Q: What is the target?

A: It is a response regulator receiver domain from Tepidiphilus, a kind of domain that bacteria use in two-component signalling. The site lies toward its C-terminal end, where helices border a strand and a short loop.

Q: The target sequence is: MAKKVLVVDGDENIVIALDFLLRRAGYEVAVARDGEEALSLTDSFAPDLILLETVLPKMDGFELCRRLRQDPRHAGRKILFLTARGREIDRAKGLALGADGYLTKPFSTRELLEHMERLLAPGAA

The starting binder, a nanobody, is: QVQLVESGGGSVQAGGSLRLSCAASGVTSNIVRLGWFRQAPGKQREFVAAISLVDSGTYYADSVKGRFTITRDNAKNTMYLQMDSLKPEDTAVYYCNARRANPLGLAENYWGQGTQVTVSS

Co-folded model of the target and the binder:
Amino acid sequence: MAKKVLVVDGDENIVIALDFLLRRAGYEVAVARDGEEALSLTDSFAPDLILLETVLPKMDGFELCRRLRQDPRHAGRKILFLTARGREIDRAKGLALGADGYLTKPFSTRELLEHMERLLAPGAA
Amino acid sequence: QVQLVESGGGSVQAGGSLRLSCAASGVTSNIVRLGWFRQAPGKQREFVAAISLVDSGTYYADSVKGRFTITRDNAKNTMYLQMDSLKPEDTAVYYCNARRANPLGLAENYWGQGTQVTVSS
Repeated sequence: MAKKVLVVDGDENIVIALDFLLRRAGYEVAVARDGEEALSLTDSFAPDLILLETVLPKMDGFELCRRLRQDPRHAGRKILFLTARGREIDRAKGLALGADGYLTKPFSTRELLEHMERLLAPGAA
Repeated sequence: QVQLVESGGGSVQAGGSLRLSCAASGVTSNIVRLGWFRQAPGKQREFVAAISLVDSGTYYADSVKGRFTITRDNAKNTMYLQMDSLKPEDTAVYYCNARRANPLGLAENYWGQGTQVTVSS
């Protein structure tokens, strides 16, 4: 079965580009544009992987990551930050909160897909 | 490589206390979080507690809040889990965990071999 990916980003252009790219790569995709929508869709869509921007309406992406990791229903889902916040301390913060990866914009299509494949590989923990 | 060695496990009656220790050695730069997980027979490994090395924030599973305390001794590269008011439901193998950031921005998790905690009623 196709892996499910939830894209969480408030930027319409980023969302459109990722939706197109990921569907062509064979993923099932849902989109959330704020943190509250992301929580709701994490329940109903049940993604294998969440692509998460840090700057979001209504809820900071770091806060969303923390909440997902503390909820047993979602503790096993993969989380990859995709964000313009590229400082070393931001990356360390995201990974310390429980994200499985942190990728700074701009990134190549190849780089994104390789990170996703590593995170979704069987036995990746 | 990060090596993790747990100690302090054992058997205790309900209501008792135990203190787990985890000594980290090897490449300790870029460790961003230290924590404890546990696994009871037939169950998935579950989160217990963690301390962020970025901002020193502490985090606890709801099932252990108010009963367990995680602390760190920077000078010794050692982390502790003080477990008070223990319940039979806390019986599990407890694993020390270190989360290291790799150069690609992916998390690497290192685990100790585990220490058994048994709480009898």

How should I read the answers?

A: All structures, and all gains, losses and ties, are computed estimates rather than measurements. Numbering runs sequentially along each chain, not by an antibody scheme. Each variant is compared with the template, the best design so far.

Q: In the binder's CDR3, Asn102 has no steady contact, and Gly105 makes a backbone hydrogen bond with target Tyr102. If we swap in Asn102→Gly and Gly105→Asp, does the binder hold on any differently?

A: Yes, it is predicted to hold on better, and this becomes the template. Asp105 keeps the backbone bond, lies against target Tyr102 and Arg91, and forms a salt bridge with that arginine. Gly102 makes no steady contact. The charge pair is a plausible cause, but the mutations arrive together, so neither can claim the credit.

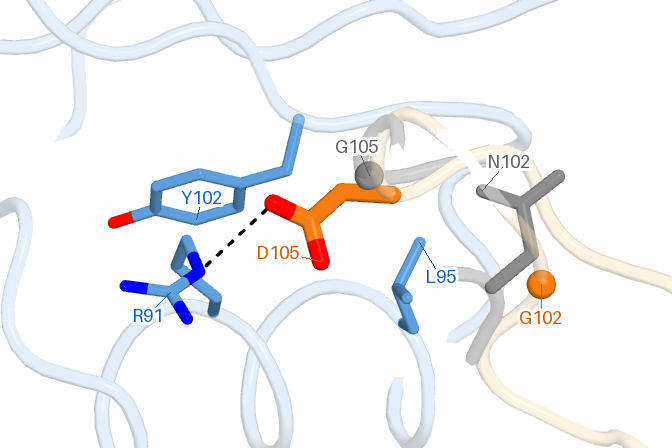
Asn102→Gly and Gly105→Asp near target Arg91, Leu95 and Tyr102, with old side chains gray, new ones orange and target residues blue. Each close-up shows one of several predicted models, with close polar atoms joined by dashes; the text counts only contacts that most of the models share.

Q: In CDR2, Ser52 grazes target Ala96, while Tyr59 rests against target Arg66 and Leu97. Do Ser52→Asn and Tyr59→Phe make a weaker binder?

A: Yes, weaker in the prediction, so both are dropped. Asn52 only brushes Ala96 and Leu97, while Phe59 loses Leu97 and hardly reaches Arg66. Thinner packing at 59 may be responsible, though the two effects cannot be separated.

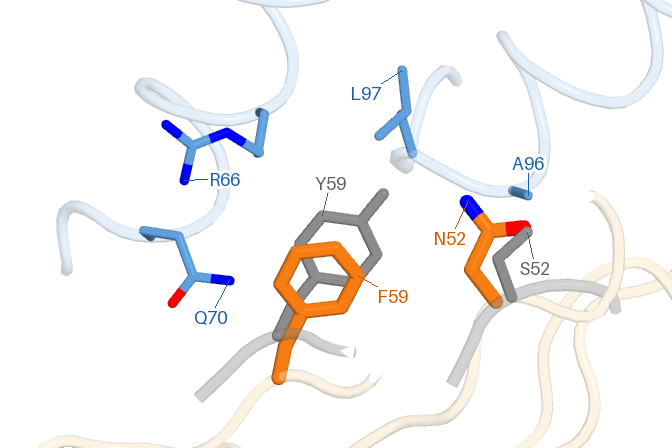
Ser52→Asn and Tyr59→Phe beside target Arg66, Gln70, Ala96 and Leu97.

Q: Leu106 in CDR3 nestles against His115, Arg118 and Leu119 on a target helix. Could Leu106→Gln cost some grip?

A: Yes, the modelled grip loosens, and leucine stays. Gln106 hydrogen-bonds to His115 and still meets Arg118, but loses Leu119. The backbone bond from binder Leu104 to His115 also goes, although binder Tyr60 gains one to target Gln70. A polar amide seems a poor exchange for hydrophobic contact here.

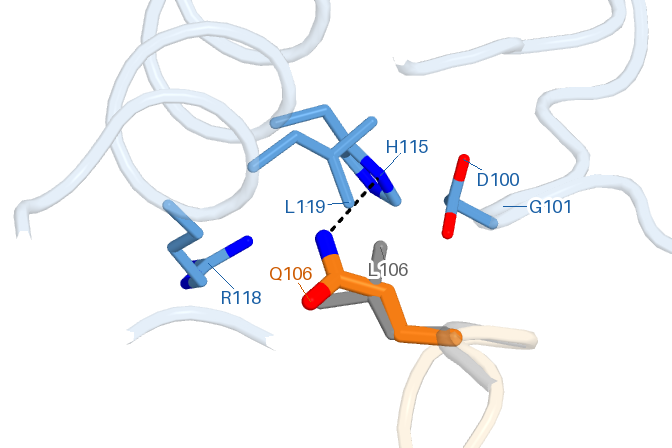
Leu106→Gln among target Asp100, Gly101, His115, Arg118 and Leu119.

Q: Ala101 in CDR3 only skims target Leu95. Is the Ala101→Pro variant worse at binding than the template?

A: No, it is predicted to be about equivalent, and the template is unchanged. Proline sits more fully against Leu95, and hydrogen bonds appear from binder Arg33 to the target's Leu97 backbone and from the binder's Tyr60 backbone to Gln70. Extra contacts do not necessarily add up to an advantage.

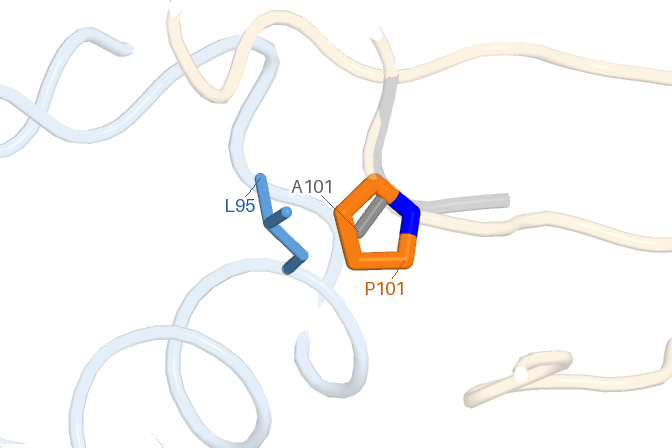
Ala101→Pro next to target Leu95.

Q: In CDR1, Val32 covers target Ala92, Leu95 and Ala96, and Arg33 also leans on Ala96. Would you estimate that Val32→His with Arg33→Tyr strengthens, weakens or preserves binding?

A: Weakens it greatly, by this estimate, so the pair is rejected. The variant has no reliable bound arrangement from which to read contacts. Two rings may be too bulky against this stretch of helix, but either mutation could be the main problem.

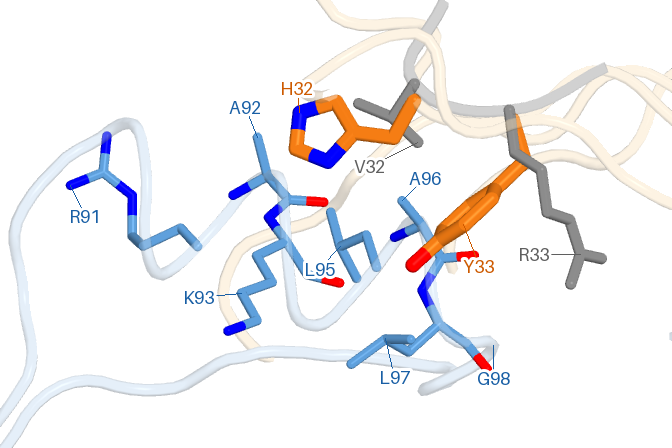
Val32→His and Arg33→Tyr laid onto the template's pose, beside the target stretch from Arg91 to Gly98.

Q: Binder Asp105 pairs with target Arg91 and lies along Tyr102. Does Asp105→Glu change the hold?

A: Yes, the binder is expected to lose some hold, so aspartate remains. Glutamate keeps the salt bridge, the packing and the backbone bond, so the contacts do not explain the decline. Perhaps the longer side chain gives up more freedom to make the same interactions.

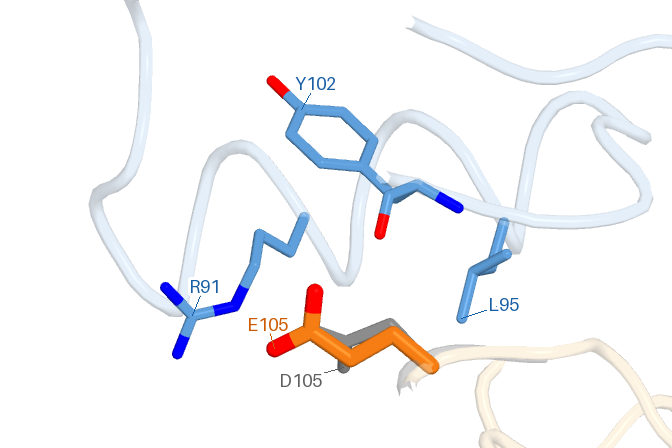
Asp105→Glu with target Arg91, Leu95 and Tyr102.

Q: Binder Ser52 makes only glancing contact with target Ala96. Might Ser52→Tyr make this a weaker binder?

A: Yes, a weaker one as modelled, and serine is kept. Tyr52 settles against Ala96 and Leu97, and binder Arg99 gains a bond to the target's Gly98 backbone, but binder Tyr59 loses both Arg66 and Leu97. The new ring appears to win its place at a neighbour's expense.

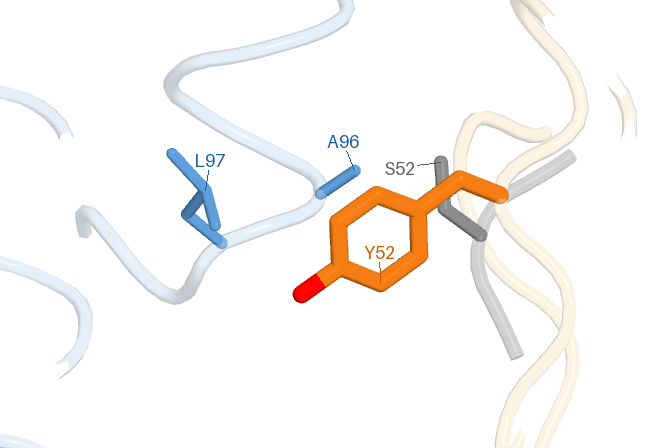
Ser52→Tyr beside target Ala96 and Leu97.

Q: Binder Arg33 rests on target Ala96. Could Arg33→Gln loosen the grip?

A: Yes, the predicted grip loosens, so arginine stays. Gln33 still touches Ala96, and binder Arg99 no longer sits near the like-charged target Arg69, which would ordinarily help. The contacts offer no clear reason for the loss.

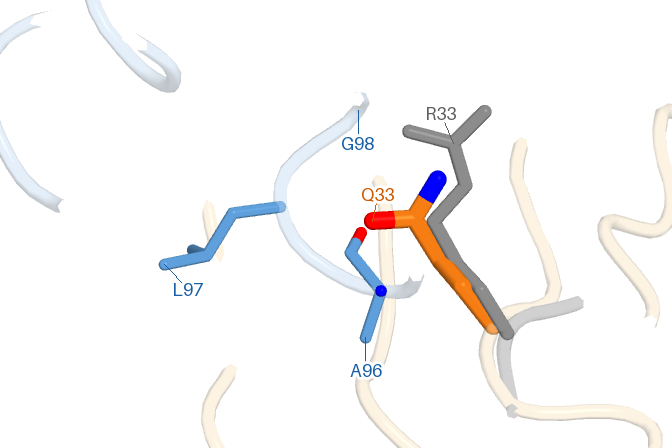
Arg33→Gln near target Ala96, Leu97 and Gly98.

Q: Binder Tyr59 lies against target Arg66 and Leu97. Does the Tyr59→Met variant bind worse than the template?

A: No, it is computed to bind better, and it becomes the template. Met59 touches the same residues, so no new partner accounts for the gain. A flexible, nonpolar chain may fit against the leucine and the arginine's hydrocarbon stem more comfortably than a rigid ring does.

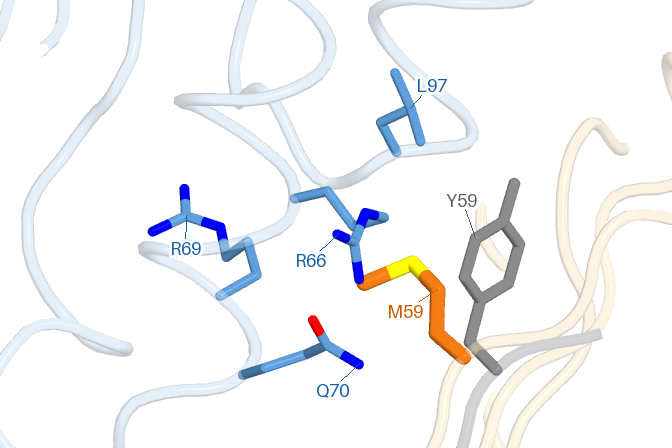
Tyr59→Met with target Arg66, Arg69, Gln70 and Leu97.

Q: Binder Arg33 meets target Ala96, and Asp105 bridges to target Arg91. What is your best estimate for Arg33→Gln combined with Asp105→Gln?

A: Binding weakens sharply, by this estimate, and neither is kept. Gln33 adds a hydrogen bond to the Ala96 backbone, and binder Arg99 gains one to the Leu95 backbone. Gln105 retains the packing and backbone bond but cannot form the salt bridge. Arg33→Gln alone cost less on the previous template, which suggests that losing the charge at 105 adds to the damage.

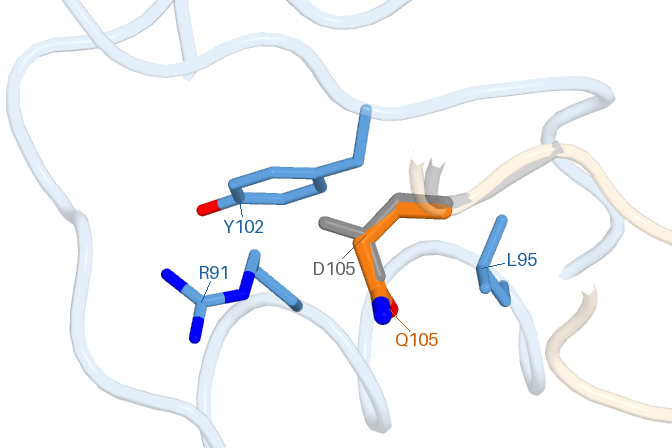
Asp105→Gln beside target Arg91, Leu95 and Tyr102.

Q: Asn109 in CDR3 hydrogen-bonds to the backbone of Ala125, the last residue of the target sequence. With Asn109→Asp, does the binder hold on differently?

A: Yes, it holds on better in the model, giving a new template. Asp109 itself has no steady target contact, but binder Arg99 gains hydrogen bonds to the backbone of target Leu95 and Gly98. The benefit may be indirect, with the acid helping to position that arginine, while a bond to a probably mobile chain end may be worth little.

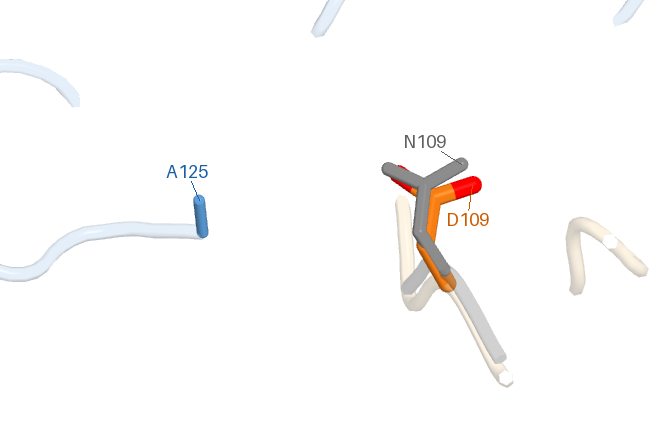
Asn109→Asp and target Ala125.

Q: Val54 in CDR2 touches target Ala92, and Leu104 in CDR3 bonds through its backbone to target His115. Would Val54→Leu plus Leu104→Phe make a weaker binder?

A: Yes, it is predicted to be weaker, and both are discarded. Leu54 additionally reaches target Lys93, and Phe104 keeps the backbone bond. However, binder Asp105 loses its packing against Arg91 and comes near target Glu111, another negative charge. The added bulk may shift CDR3, though the blame cannot be pinned on either mutation.

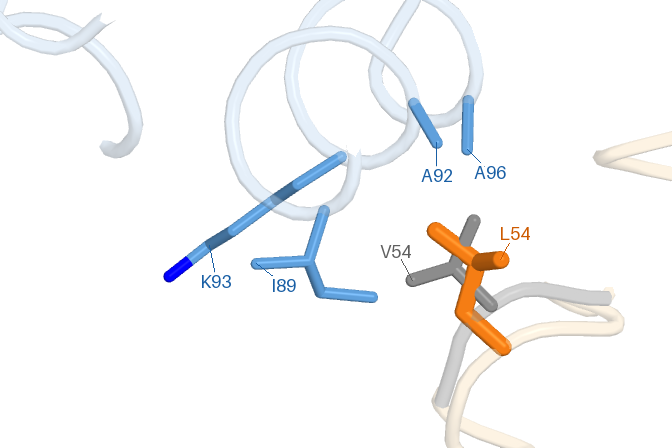
Val54→Leu near target Ile89, Ala92, Lys93 and Ala96.

Q: Arg99 in CDR3 hydrogen-bonds to the backbone of target Leu95, Gly98 and Ala99, lies against Gly98, and forms a salt bridge with target Asp100. Could Arg99→Lys cost any grip?

A: Yes, the computed grip slackens, so arginine is retained. Of those interactions, lysine keeps only the packing against Gly98. Among other shifts, binder Met59 loses Leu97 and Arg33 approaches the like-charged target Arg69. Positive charge alone seems insufficient: arginine's flat guanidinium group can donate hydrogen bonds over a wider span than lysine's amine.

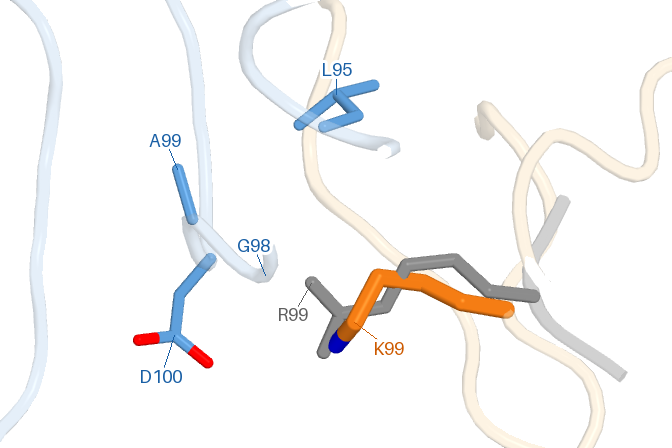
Arg99→Lys with target Leu95, Gly98, Ala99 and Asp100.

Q: Binder Arg33 still has target Ala96 as its partner. Is the Arg33→Leu variant worse than the template?

A: Yes, far worse by prediction, and it is set aside. Leucine also rests on Ala96, so the contacts leave the drop unexplained. Since glutamine falls short too, arginine's length or charge may matter, possibly in supporting the binder's own loops.

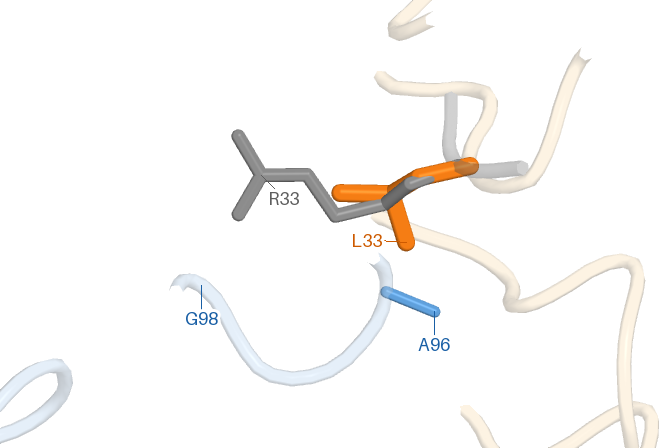
Arg33→Leu beside target Ala96 and Gly98.

Q: Binder Arg99 ties together the target's backbone around Gly98 and the side chain of Asp100. Does Arg99→His strengthen, weaken or preserve binding?

A: It weakens binding greatly, by this estimate, and the template stands. His99 merely brushes target Leu95, Ala99 and Asp100. Binder Val32 also loses Ala92, and Asp105 loses its packing against Arg91. Short and mostly uncharged, histidine probably cannot replace a network that helps seat the rest of the interface.

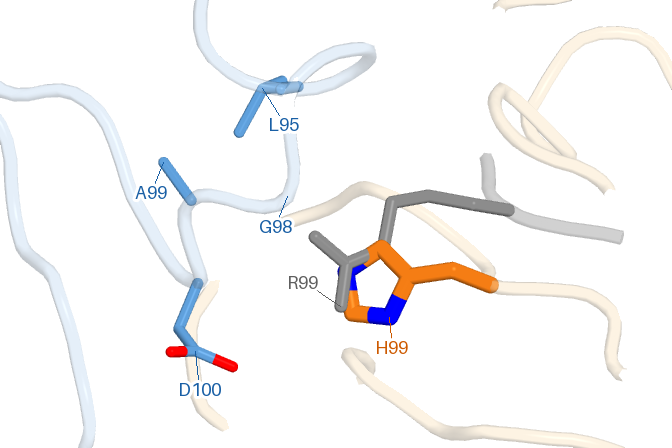
Arg99→His with target Leu95, Gly98, Ala99 and Asp100.

Q: Binder Leu106 fits against target His115, Arg118 and Leu119. If we swap in Leu106→Tyr, does the hold change?

A: Yes, the modelled hold weakens, so leucine remains. Tyr106 keeps His115 and Arg118 but, like glutamine, misses Leu119. The backbones of binder Gly102 and Leu104 now bond to target Arg91, while Leu104 loses His115, and Asp105 gives up its salt bridge and nears Glu111. The larger ring seems to push CDR3 into a less favorable arrangement.

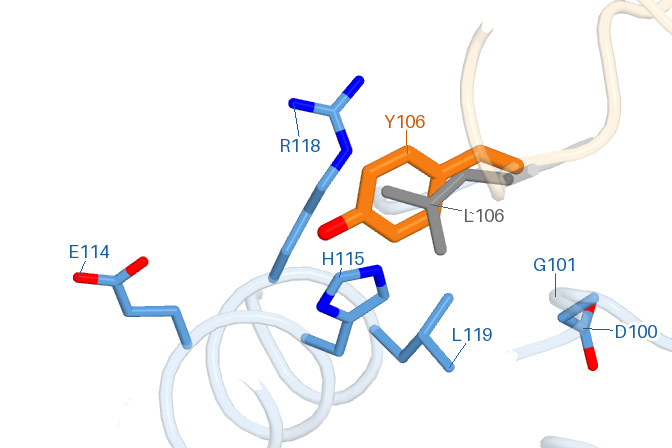
Leu106→Tyr among target Asp100, Gly101, Glu114, His115, Arg118 and Leu119.

Q: Which design is best overall?

A: The one carrying Tyr59→Met, Asn102→Gly, Gly105→Asp and Asn109→Asp. It is predicted to bind far better than the start, with a confidently modelled interface.

Its sequence is: QVQLVESGGGSVQAGGSLRLSCAASGVTSNIVRLGWFRQAPGKQREFVAAISLVDSGTMYADSVKGRFTITRDNAKNTMYLQMDSLKPEDTAVYYCNARRAGPLDLAEDYWGQGTQVTVSS

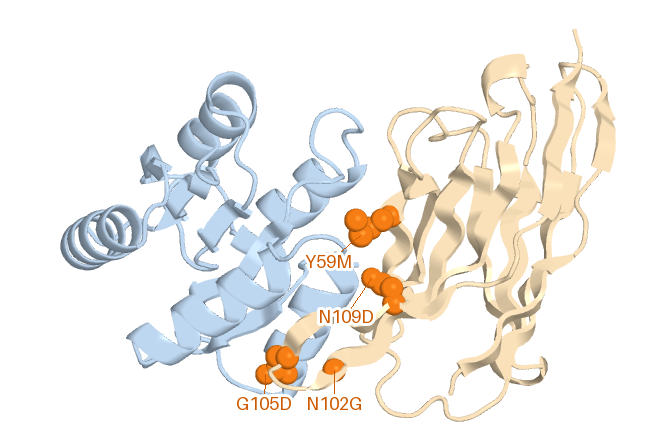
The whole final complex, with the target pale blue, the binder pale orange and the side chains that differ from the start as orange spheres.

Q: What does this target want from a binder?

A: The predictions favor a CDR3 that bonds backbone to backbone with target Asp100 and Tyr102, through binder positions 107 and 105. Around that, they favor arginine at 99 for the target's Leu95 to Asp100 stretch, a short acid at 105 for Arg91, and leucine at 106 to reach Leu119. Aspartate is preferred to asparagine at 109, despite making no steady contact.

Outside CDR3, they favor flexible, nonpolar methionine at 59 against target Arg66 and Leu97, and keeping Val32 and Arg33 over the helix around Ala96. They disfavor rings at 52 or 106, or at 32 and 33 together, along with the tested replacements for Arg33, Arg99 and Asp105. A new contact is best judged by what it displaces.